The starting design is an antibody Fv that sits against a largely helical, acidic face of acyl carrier protein from the Terrabacteria group, mostly through its heavy chain. All structures and outcomes here are computed predictions, and none is a laboratory measurement.

Target: MIFERVRDIIIKQLEVNEDIVKMETSFTDDLDVDSLTLIELIADFEDEFGIEIEEDKLEDMKTVKDVVDYLEAL

Starting design: VH: EVTLKESGPALVKPTQTLTLTCTFSGFSLKKSVRGAGWIRQPPGKALEWLANIIVFDDKFYNPSLKNRLTISKDTSKNQVVLTMTNMDPVDTATYYCARMWRMYFDVWGQGTMVTVSS VL: DIQMTQSPSSLSASVGDRVTITCLASEDISNKLAWYQQKPGKAPKLLIYAADKLQSGVPSRFSGSGSGTDYTLTISSLQPEDFATYYCQQYYGTTLTFGGGTKVEIK

Predicted starting complex, target first:
Amino acid sequence: MIFERVRDIIIKQLEVNEDIVKMETSFTDDLDVDSLTLIELIADFEDEFGIEIEEDKLEDMKTVKDVVDYLEAL
Amino acid sequence: EVTLKESGPALVKPTQTLTLTCTFSGFSLKKSVRGAGWIRQPPGKALEWLANIIVFDDKFYNPSLKNRLTISKDTSKNQVVLTMTNMDPVDTATYYCARMWRMYFDVWGQGTMVTVSS
Amino acid sequence: DIQMTQSPSSLSASVGDRVTITCLASEDISNKLAWYQQKPGKAPKLLIYAADKLQSGVPSRFSGSGSGTDYTLTISSLQPEDFATYYCQQYYGTTLTFGGGTKVEIK
């Protein structure tokens, strides 16, 4: 449920195939996300889940799993 | 409620360096991925973007001014600082800070007027 | 740099009029456009983002439209509190530019 919502945002924002977005997918290594793209993704996650994501937590968010785990721990 | 307040000198002499500070209230720079920016407006004239600072300390400057501008973030004081070197009378303007969301400005300070004259 | 050409530079209108303000970008900005309202002596206020999305708390008489290089702000029925200067701003990429402004005055 949280994974699917996160995946759907990534697919839409980055215009990538659903097949490459998995829990282990790396934002930098697999999706080539830069800082502007990251801001757009984070903004979309904040809107979807009604939260504010802390900047210092972003350093620990390297994969889709890291984002999903953060959202589930809330 | 999120508010921003600009502070700095009202009067600067030509060639001096201007330092402006933007203090956030009701919002934590340390705890948010939202950025901040500076915009100026000469009396009776249009808005002109100066600089942004975003997540991971990435910085963007107006290309026509970038050799004169430095933006930095001090999260311990919840402040964003702009430095502009070699001030000239044409730089007389109201200087605004603003919170940035997705590269547009959703909350603005009230502005501070800076006059550059001998 | 992407130049933003805003027209008209000023207009006079009566309460109740439909007002249209145009912003033309020098290249395609993919709906990365915001509109601001600024009253004399006050800071700008965000009205519209993403070309057509209304900021929270902004009256529904304000609307945005357009795509590519051509964008429009419409006030469907002008109110006394709408007399202000309006600015567009593109945010495509990392350099930001504002239009020259449109001053809306009461007749």
């Amino acid at each position: 449920m949280i994974f699917e919502r996160v995946r759907d945002i990534i697919i839409k924002q980055l215009e990538v195939n659903e097949d490459i977005v998995k829990m282990e997918t790396s934002f930098t290594d697999d999706l080539d996300v830069d800082s502007l793209t990251l801001i757009e993704l984070i903004a979309d996650f904040e809107d979807e889940f009604g939260i504010e994501i802390e900047e210092d937590k972003l350093e620990d968010m390297k994969t889709v799993k890291d984002v999903v785990d953060y959202l589930e721990a809330l | 409620e999120v508010t921003l307040k600009e502070s700095g000198p009202a009067l600067v002499k030509p060639t001096q360096t201007l330092t402006l500070t933007c203090t956030f209230s009701g919002f934590s720079l340390k705890k948010s991925v939202r950025g901040a920016g500076w915009i100026r407006q000469p009396p009776g004239k249009a808005l002109e973007w100066l600089a942004n600072i975003i997540v991971f300390d990435d910085k963007f400057y107006n290309p026509s001014l970038k050799n004169r501008l430095t933006i930095s973030k001090d999260t311990s004081k919840n402040q964003v600082v702009l430095t502009m070197t070699n001030m000239d009378p044409v730089d007389t303007a109201t200087y605004y800070c603003a919170r940035m969301w997705r590269m547009y400005f959703d909350v603005w300070g009230q502005g501070t007027m800076v006059t550059v004259s001998s | 740099d992407i130049q933003m050409t805003q027209s008209p530079s000023s207009l006079s209108a009566s309460v109740g009029d439909r007002v249209t303000i145009t912003c033309l970008a020098s290249e395609d900005i993919s709906n990365k456009l915001a509109w601001y309202q600024q009253k004399p002596g006050k800071a700008p206020k965000l009205l519209i983002y993403a070309a057509d999305k209304l900021q929270s708390g902004v009256p529904s008489r304000f609307s945005g439209s357009g795509s590519g290089t051509d964008y429009t702000l419409t006030i469907s029925s002008l109110q006394p509190e709408d007399f202000a200067t309006y600015y567009c701003q593109q945010y495509y990429g990392t350099t930001l530019t504002f239009g020259g402004g449109t001053k809306v005055e009461i007749k």

H: and L: mark the binder's heavy and light chains, and target residues have no prefix. Numbering runs sequentially along each chain, not by an antibody scheme.

H:V33, H:I54, H:V55 and H:F56 cover a hydrophobic patch formed by L38, I39, I42 and L58, while H:M103 and L:T94 rest on L36. H:R34, H:K73 and H:R102 form salt bridges with the surrounding acids.

## Candidate 1

Problem: What happens with H:K30V and H:R34E in CDR-H1, plus L:T94Y in CDR-L3?

Solution: The candidate ranks far worse than the start, which is kept. Originally H:R34 pairs with E46, H:K30 grazes E55 and D56, and L:T94 touches L36. The candidate cannot be placed reliably, so its contacts are unknown. Repulsion between H:E34 and E46 is plausible, but any of the substitutions could contribute.

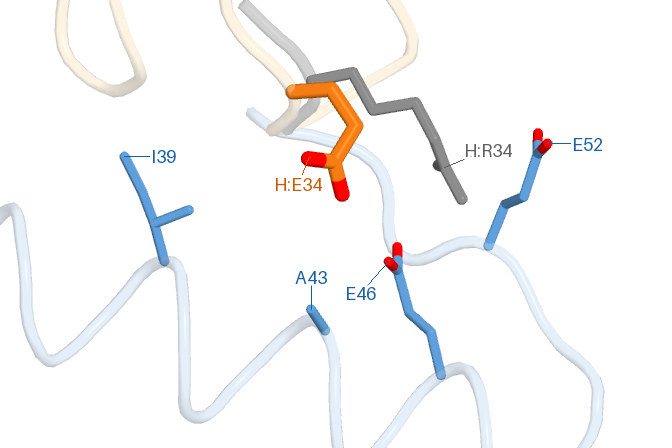
H:R34E near target E46 and E52, with the old side chain gray, the new one orange and target residues blue. Throughout, dashed lines are the polar contacts of just the one model drawn; the discussion ignores those that don't recur across predictions.

## Candidate 2

Problem: How do H:I54L and H:F56Y in CDR-H2 fare?

Solution: They come out behind the start and are dropped. H:I54 originally lies against I39, and H:F56 against L38 and L58, but the candidate's position is uncertain. Shifting a branch or adding a hydroxyl may disturb the fit on this hydrophobic patch.

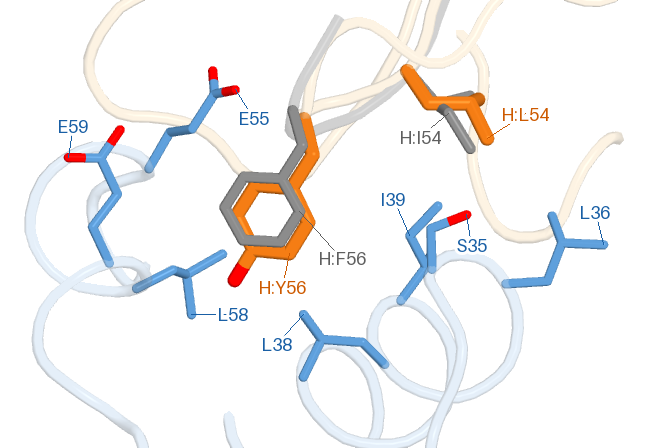
H:I54L and H:F56Y, overlaid on the earlier pose, near target L38, I39 and L58.

## Candidate 3

Problem: What does H:K31N in CDR-H1 do?

Solution: It ranks about level with the start and is not kept. The lysine only brushes I53, E54 and E55. The asparagine makes a backbone-to-backbone hydrogen bond with E55, which needs no particular side chain, while H:V33 loses L58. The gain and loss may cancel.

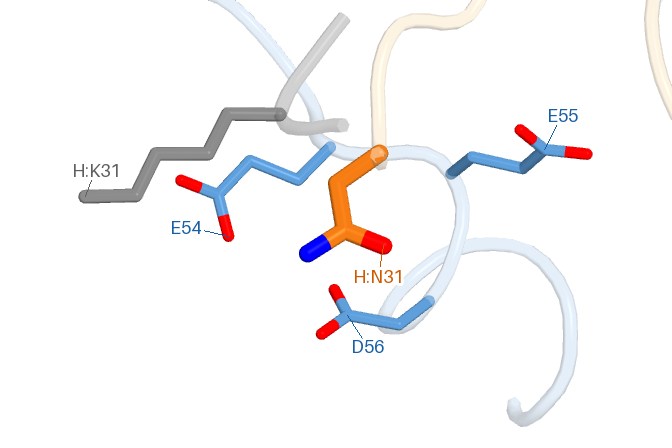
H:K31N beside target E54, E55 and D56.

## Candidate 4

Problem: Where does H:S32T, also in CDR-H1, rank?

Solution: The ranking is essentially unchanged, so the start stays. Serine skims I53 and E55, and threonine skims only E55. The added methyl group seems to find little to pack against.

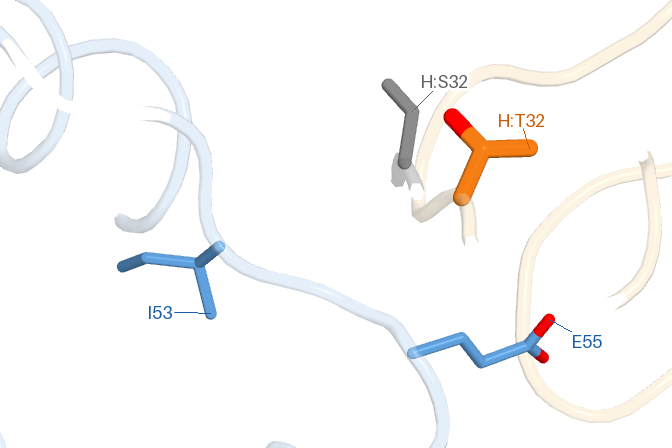
H:S32T beside target I53 and E55.

## Candidate 5

Problem: What follows from L:T94R in CDR-L3?

Solution: It comes out roughly even with the start and is set aside. Arginine keeps threonine's contact with L36 and adds a salt bridge to D34. That pairing may only repay the cost of taking charged groups out of water.

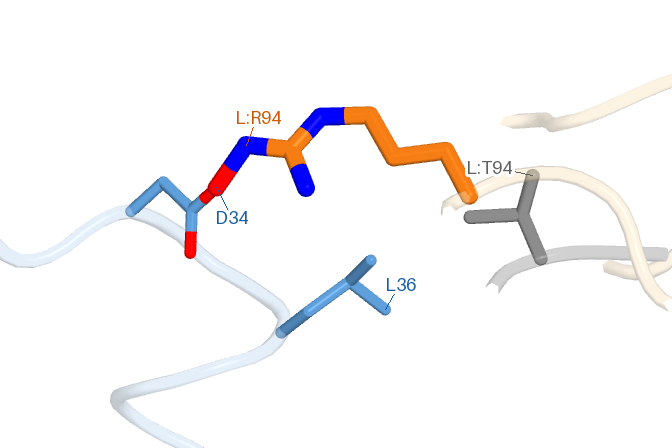
L:T94R with target D34 and L36.

## Candidate 6

Problem: How does H:A36P in CDR-H1 compare?

Solution: It ranks better and becomes the best design so far. Neither alanine nor proline has a steady target contact. Elsewhere, H:K31 gains a backbone hydrogen bond with E55, H:I54 and H:V55 settle against S35, and H:K73 loses its salt bridge to E55. Proline restricts the backbone, so it may act indirectly by shaping the neighboring loops.

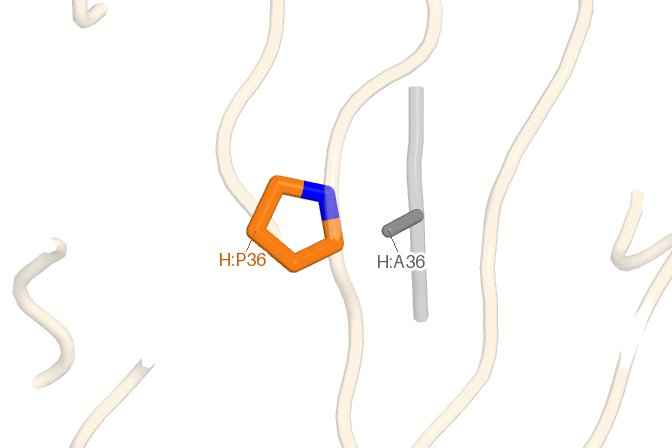
H:A36P, with no target residue close enough to draw.

## Candidate 7

Problem: What is the effect of H:R34H in CDR-H1?

Solution: The candidate ranks lower than the best design so far, and arginine stays. Arginine here forms salt bridges with E46 and E52, whereas histidine hydrogen-bonds to E46 and touches A43. H:W101 also loses I39. Shorter and mostly neutral, histidine probably suits these acids less well, despite new contacts from H:K31 to E54, H:F60 to L36 and H:K73 to E55.

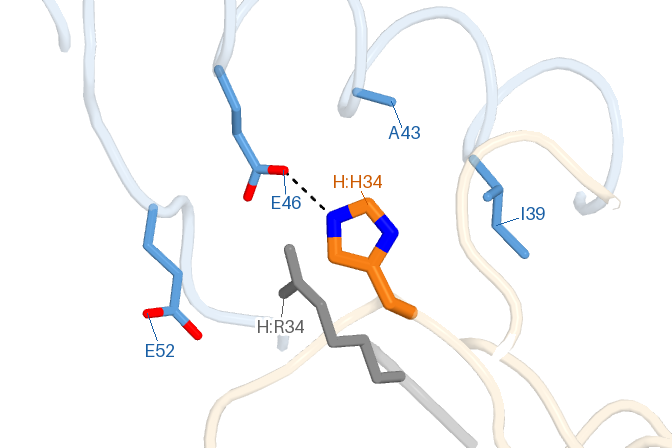
H:R34H among target A43, E46 and E52.

## Candidate 8

Problem: What do H:I54L and H:V55N do together in CDR-H2?

Solution: They fall far behind in the prediction and are discarded. Both original residues press on S35 and I39, and the candidate has no dependable placement. A polar amide may sit poorly against I39. H:I54L also appears in candidate 2, but never alone, so its share is unclear.

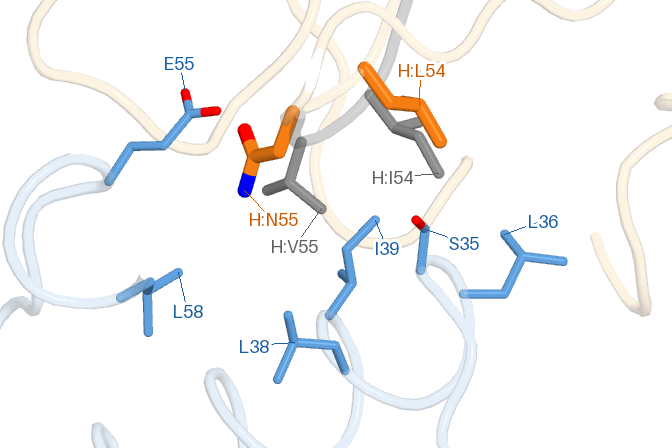
H:I54L and H:V55N, overlaid on the earlier pose, near target S35 and I39.

## Candidate 9

Problem: How does H:R34I in CDR-H1 fare?

Solution: It ranks far lower and is not kept. Isoleucine cannot reproduce arginine's salt bridges with E46 and E52, and the prediction no longer settles on a clear pose. The trend suggests that, at this stage, these acids favor a positive charge, partly accept a hydrogen-bonding group, and suit neither a hydrocarbon nor another acid.

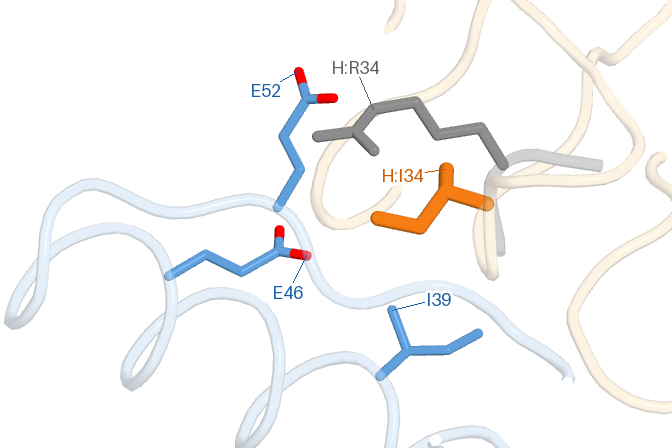
H:R34I near target I39, E46 and E52.

## Candidate 10

Problem: What comes of H:D58E in CDR-H2 with H:W101H in CDR-H3?

Solution: The pair comes out ahead and joins H:A36P in the best design so far. The longer glutamate keeps aspartate's hydrogen bond to S35. Histidine retains tryptophan's contact with A43 but not I39, and H:K31 now lies against E54. Extra reach or a smaller ring could ease the fit, though the contacts do not show which matters.

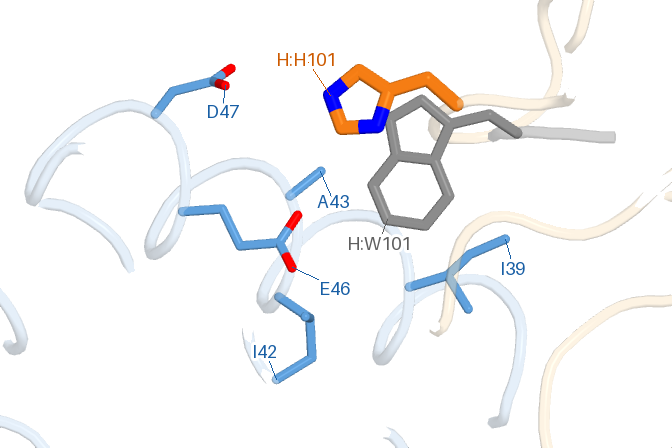
H:W101H near target I39, A43 and E46.

## Candidate 11

Problem: Where does H:F60L in CDR-H2 place?

Solution: It ranks about the same as the best design so far, which stands. Neither side chain touches the target consistently, which may explain the tolerance. H:H101 loses its contact with A43 at no evident cost.

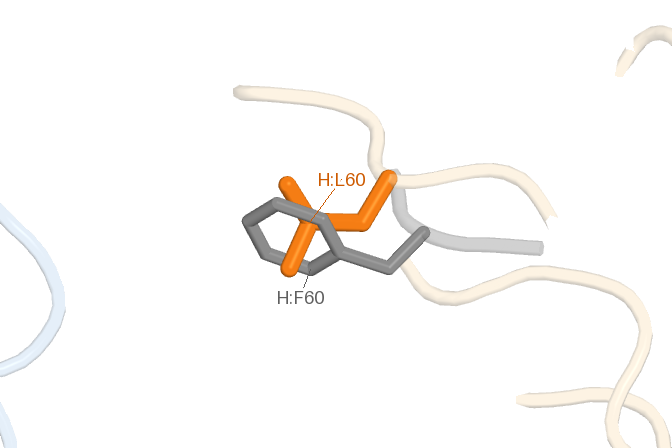
H:F60L, with no target residue near enough to show.

## Candidate 12

Problem: What happens with H:V55I in CDR-H2, H:M100L in CDR-H3 and L:T94A in CDR-L3?

Solution: The candidate ranks higher, and all three substitutions are carried forward. Where valine touches only I39, isoleucine also reaches S35, L38, E55 and L58. Position H:100 has no steady contact before or after, and L:A94 only grazes L36, on which threonine rests. H:R34 loses its salt bridge to E46, and H:H101 loses A43. Fuller coverage of the hydrophobic patch is a likely reason for the gain, but H:V55I is not tested alone.

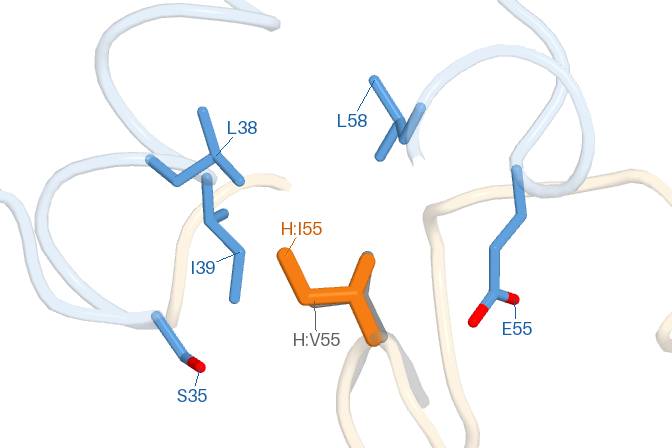
H:V55I among target S35, L38, I39, E55 and L58.

## Candidate 13

Problem: How do H:K31T in CDR-H1 and H:I55L and H:E58D in CDR-H2 compare?

Solution: Together they rank worse than the best design so far and are dropped. H:T31 keeps lysine's contacts with E54 and E55, and H:D58 still hydrogen-bonds to S35. H:L55 loses S35 and H:F56 loses L58, while H:I54 gains L36. Leucine's different branching may loosen the packing, though the lost positive charge or shorter acid could also matter.

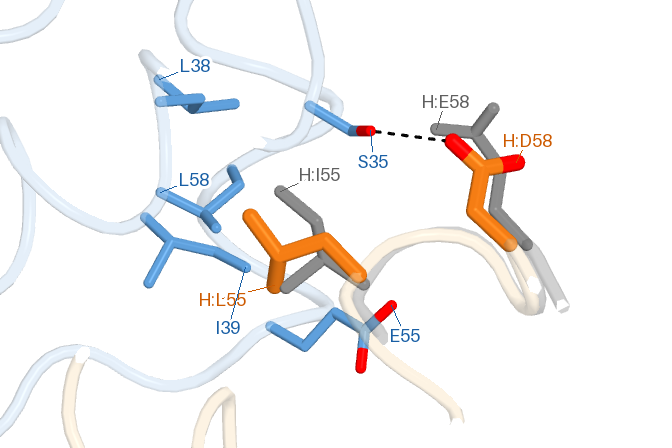
H:I55L and H:E58D near target S35, I39 and L58.

## Candidate 14

Problem: What results from H:I55T in CDR-H2, H:R102G in CDR-H3 and L:A94S in CDR-L3?

Solution: The candidate roughly ties with the best design so far and is not adopted. Threonine covers less than isoleucine, keeping I39 and E55, but adds a hydrogen bond to E55. Glycine gives up arginine's salt bridges to E40, D44 and D47, and serine, like alanine, only brushes L36.

Elsewhere, H:R34 regains E46 and touches E52, H:F56 shifts its packing from L38 to E55, and H:K31 loses E54. The gains may offset the losses, or the H:R102 salt bridges may matter less than they appear to.

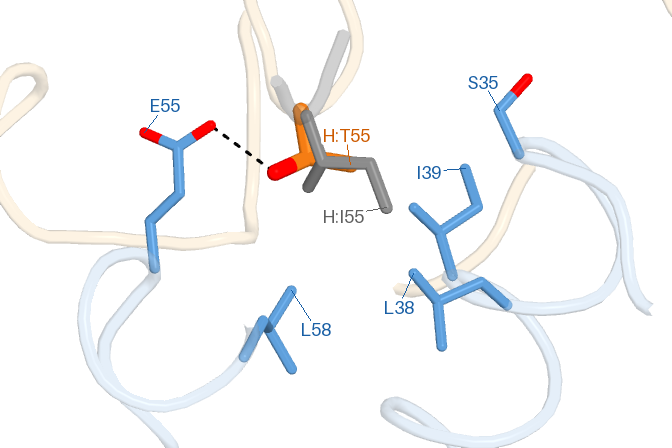
H:I55T near target I39 and E55.

## Candidate 15

Problem: What do H:I55Y in CDR-H2 and L:G93I in CDR-L3 do?

Solution: They come out far behind, and neither is kept. Tyrosine touches the same residues as isoleucine and hydrogen-bonds to the S35 backbone, while position L:93 skims L36 either way. H:V33 loses L58 and H:F56 loses L38, although H:F56 gains packing with E55 and L:A94 with L36. The large ring may crowd its neighbors off the patch, and replacing a flexible glycine could strain CDR-L3.

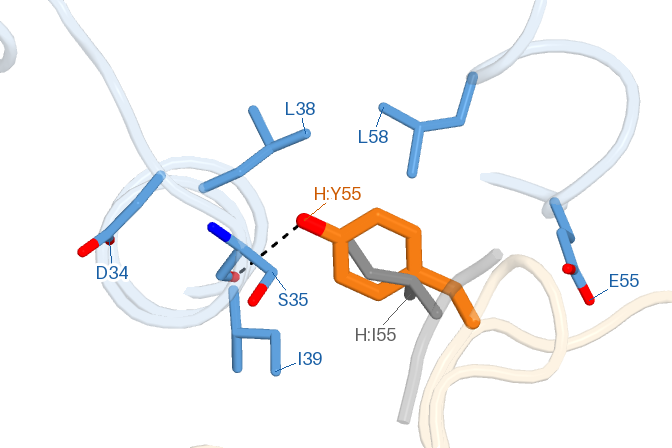
H:I55Y among target S35, L38, I39 and L58.

## Candidate 16

Problem: Where do H:I55W in CDR-H2 and H:M103L in CDR-H3 rank?

Solution: They rank far worse, leaving the best design so far unchanged. Tryptophan reaches I42 but gives up S35, and leucine rests on L36 as methionine does. H:F56 loses both L38 and L58, and H:R102 loses its packing against E40, though H:R34 regains E46. As with tyrosine, bulk at H:55 may displace H:F56, but the effect of H:M103L cannot be separated.

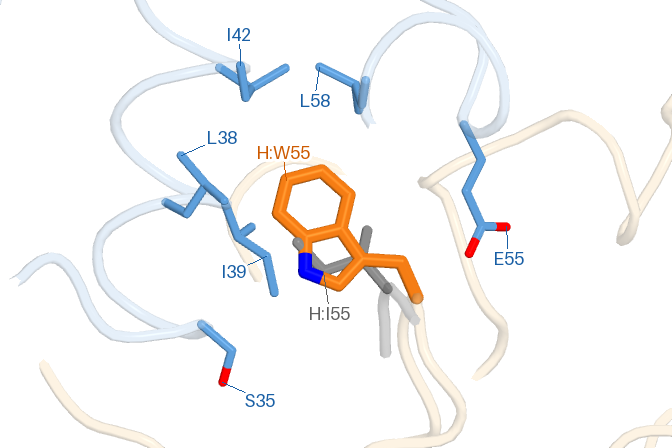
H:I55W among target L38, I39, I42 and L58.

## The final design

Candidate 12 is the best overall. It ranks far better than the start, with a confidently predicted interface, and carries H:A36P, H:V55I, H:D58E, H:M100L, H:W101H and L:T94A.

Final design: VH: EVTLKESGPALVKPTQTLTLTCTFSGFSLKKSVRGPGWIRQPPGKALEWLANIIIFDEKFYNPSLKNRLTISKDTSKNQVVLTMTNMDPVDTATYYCARLHRMYFDVWGQGTMVTVSS VL: DIQMTQSPSSLSASVGDRVTITCLASEDISNKLAWYQQKPGKAPKLLIYAADKLQSGVPSRFSGSGSGTDYTLTISSLQPEDFATYYCQQYYGATLTFGGGTKVEIK

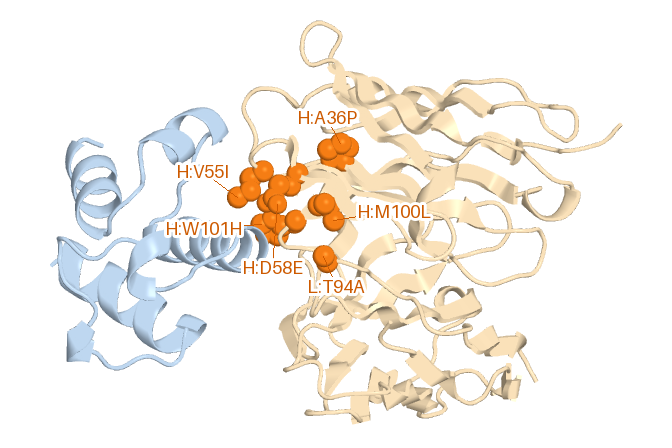
The final complex, with the target pale blue, the binder pale orange and side chains that differ from the start as orange spheres.

## What this target wants

The predictions favor close hydrophobic packing on L38, I39 and L58, supplied by H:V33, H:I54, H:I55 and H:F56. At H:55 they lean toward a compact side chain that branches next to the backbone. Isoleucine, valine and threonine all appear workable, whereas candidates with leucine, asparagine, tyrosine or tryptophan rank lower, always alongside other substitutions.

Around this core, the favored design has backbone hydrogen bonds from H:K31 and H:F56 to E55, a hydrogen bond from H:E58 to S35, and H:M103 against L36. Proline at H:36 is favored even without a steady target contact.

Positive side chains suit the acidic rim, where H:R102 meets E40, D44 and D47 and L:K32 meets E40, but more salt bridges do not reliably raise the ranking. Arginine is preferred at H:34 wherever it is tested, although its salt bridges are absent from the final interface. The predictions argue against replacing that arginine, placing a large ring at H:55, or pushing H:F56 off the hydrophobic patch.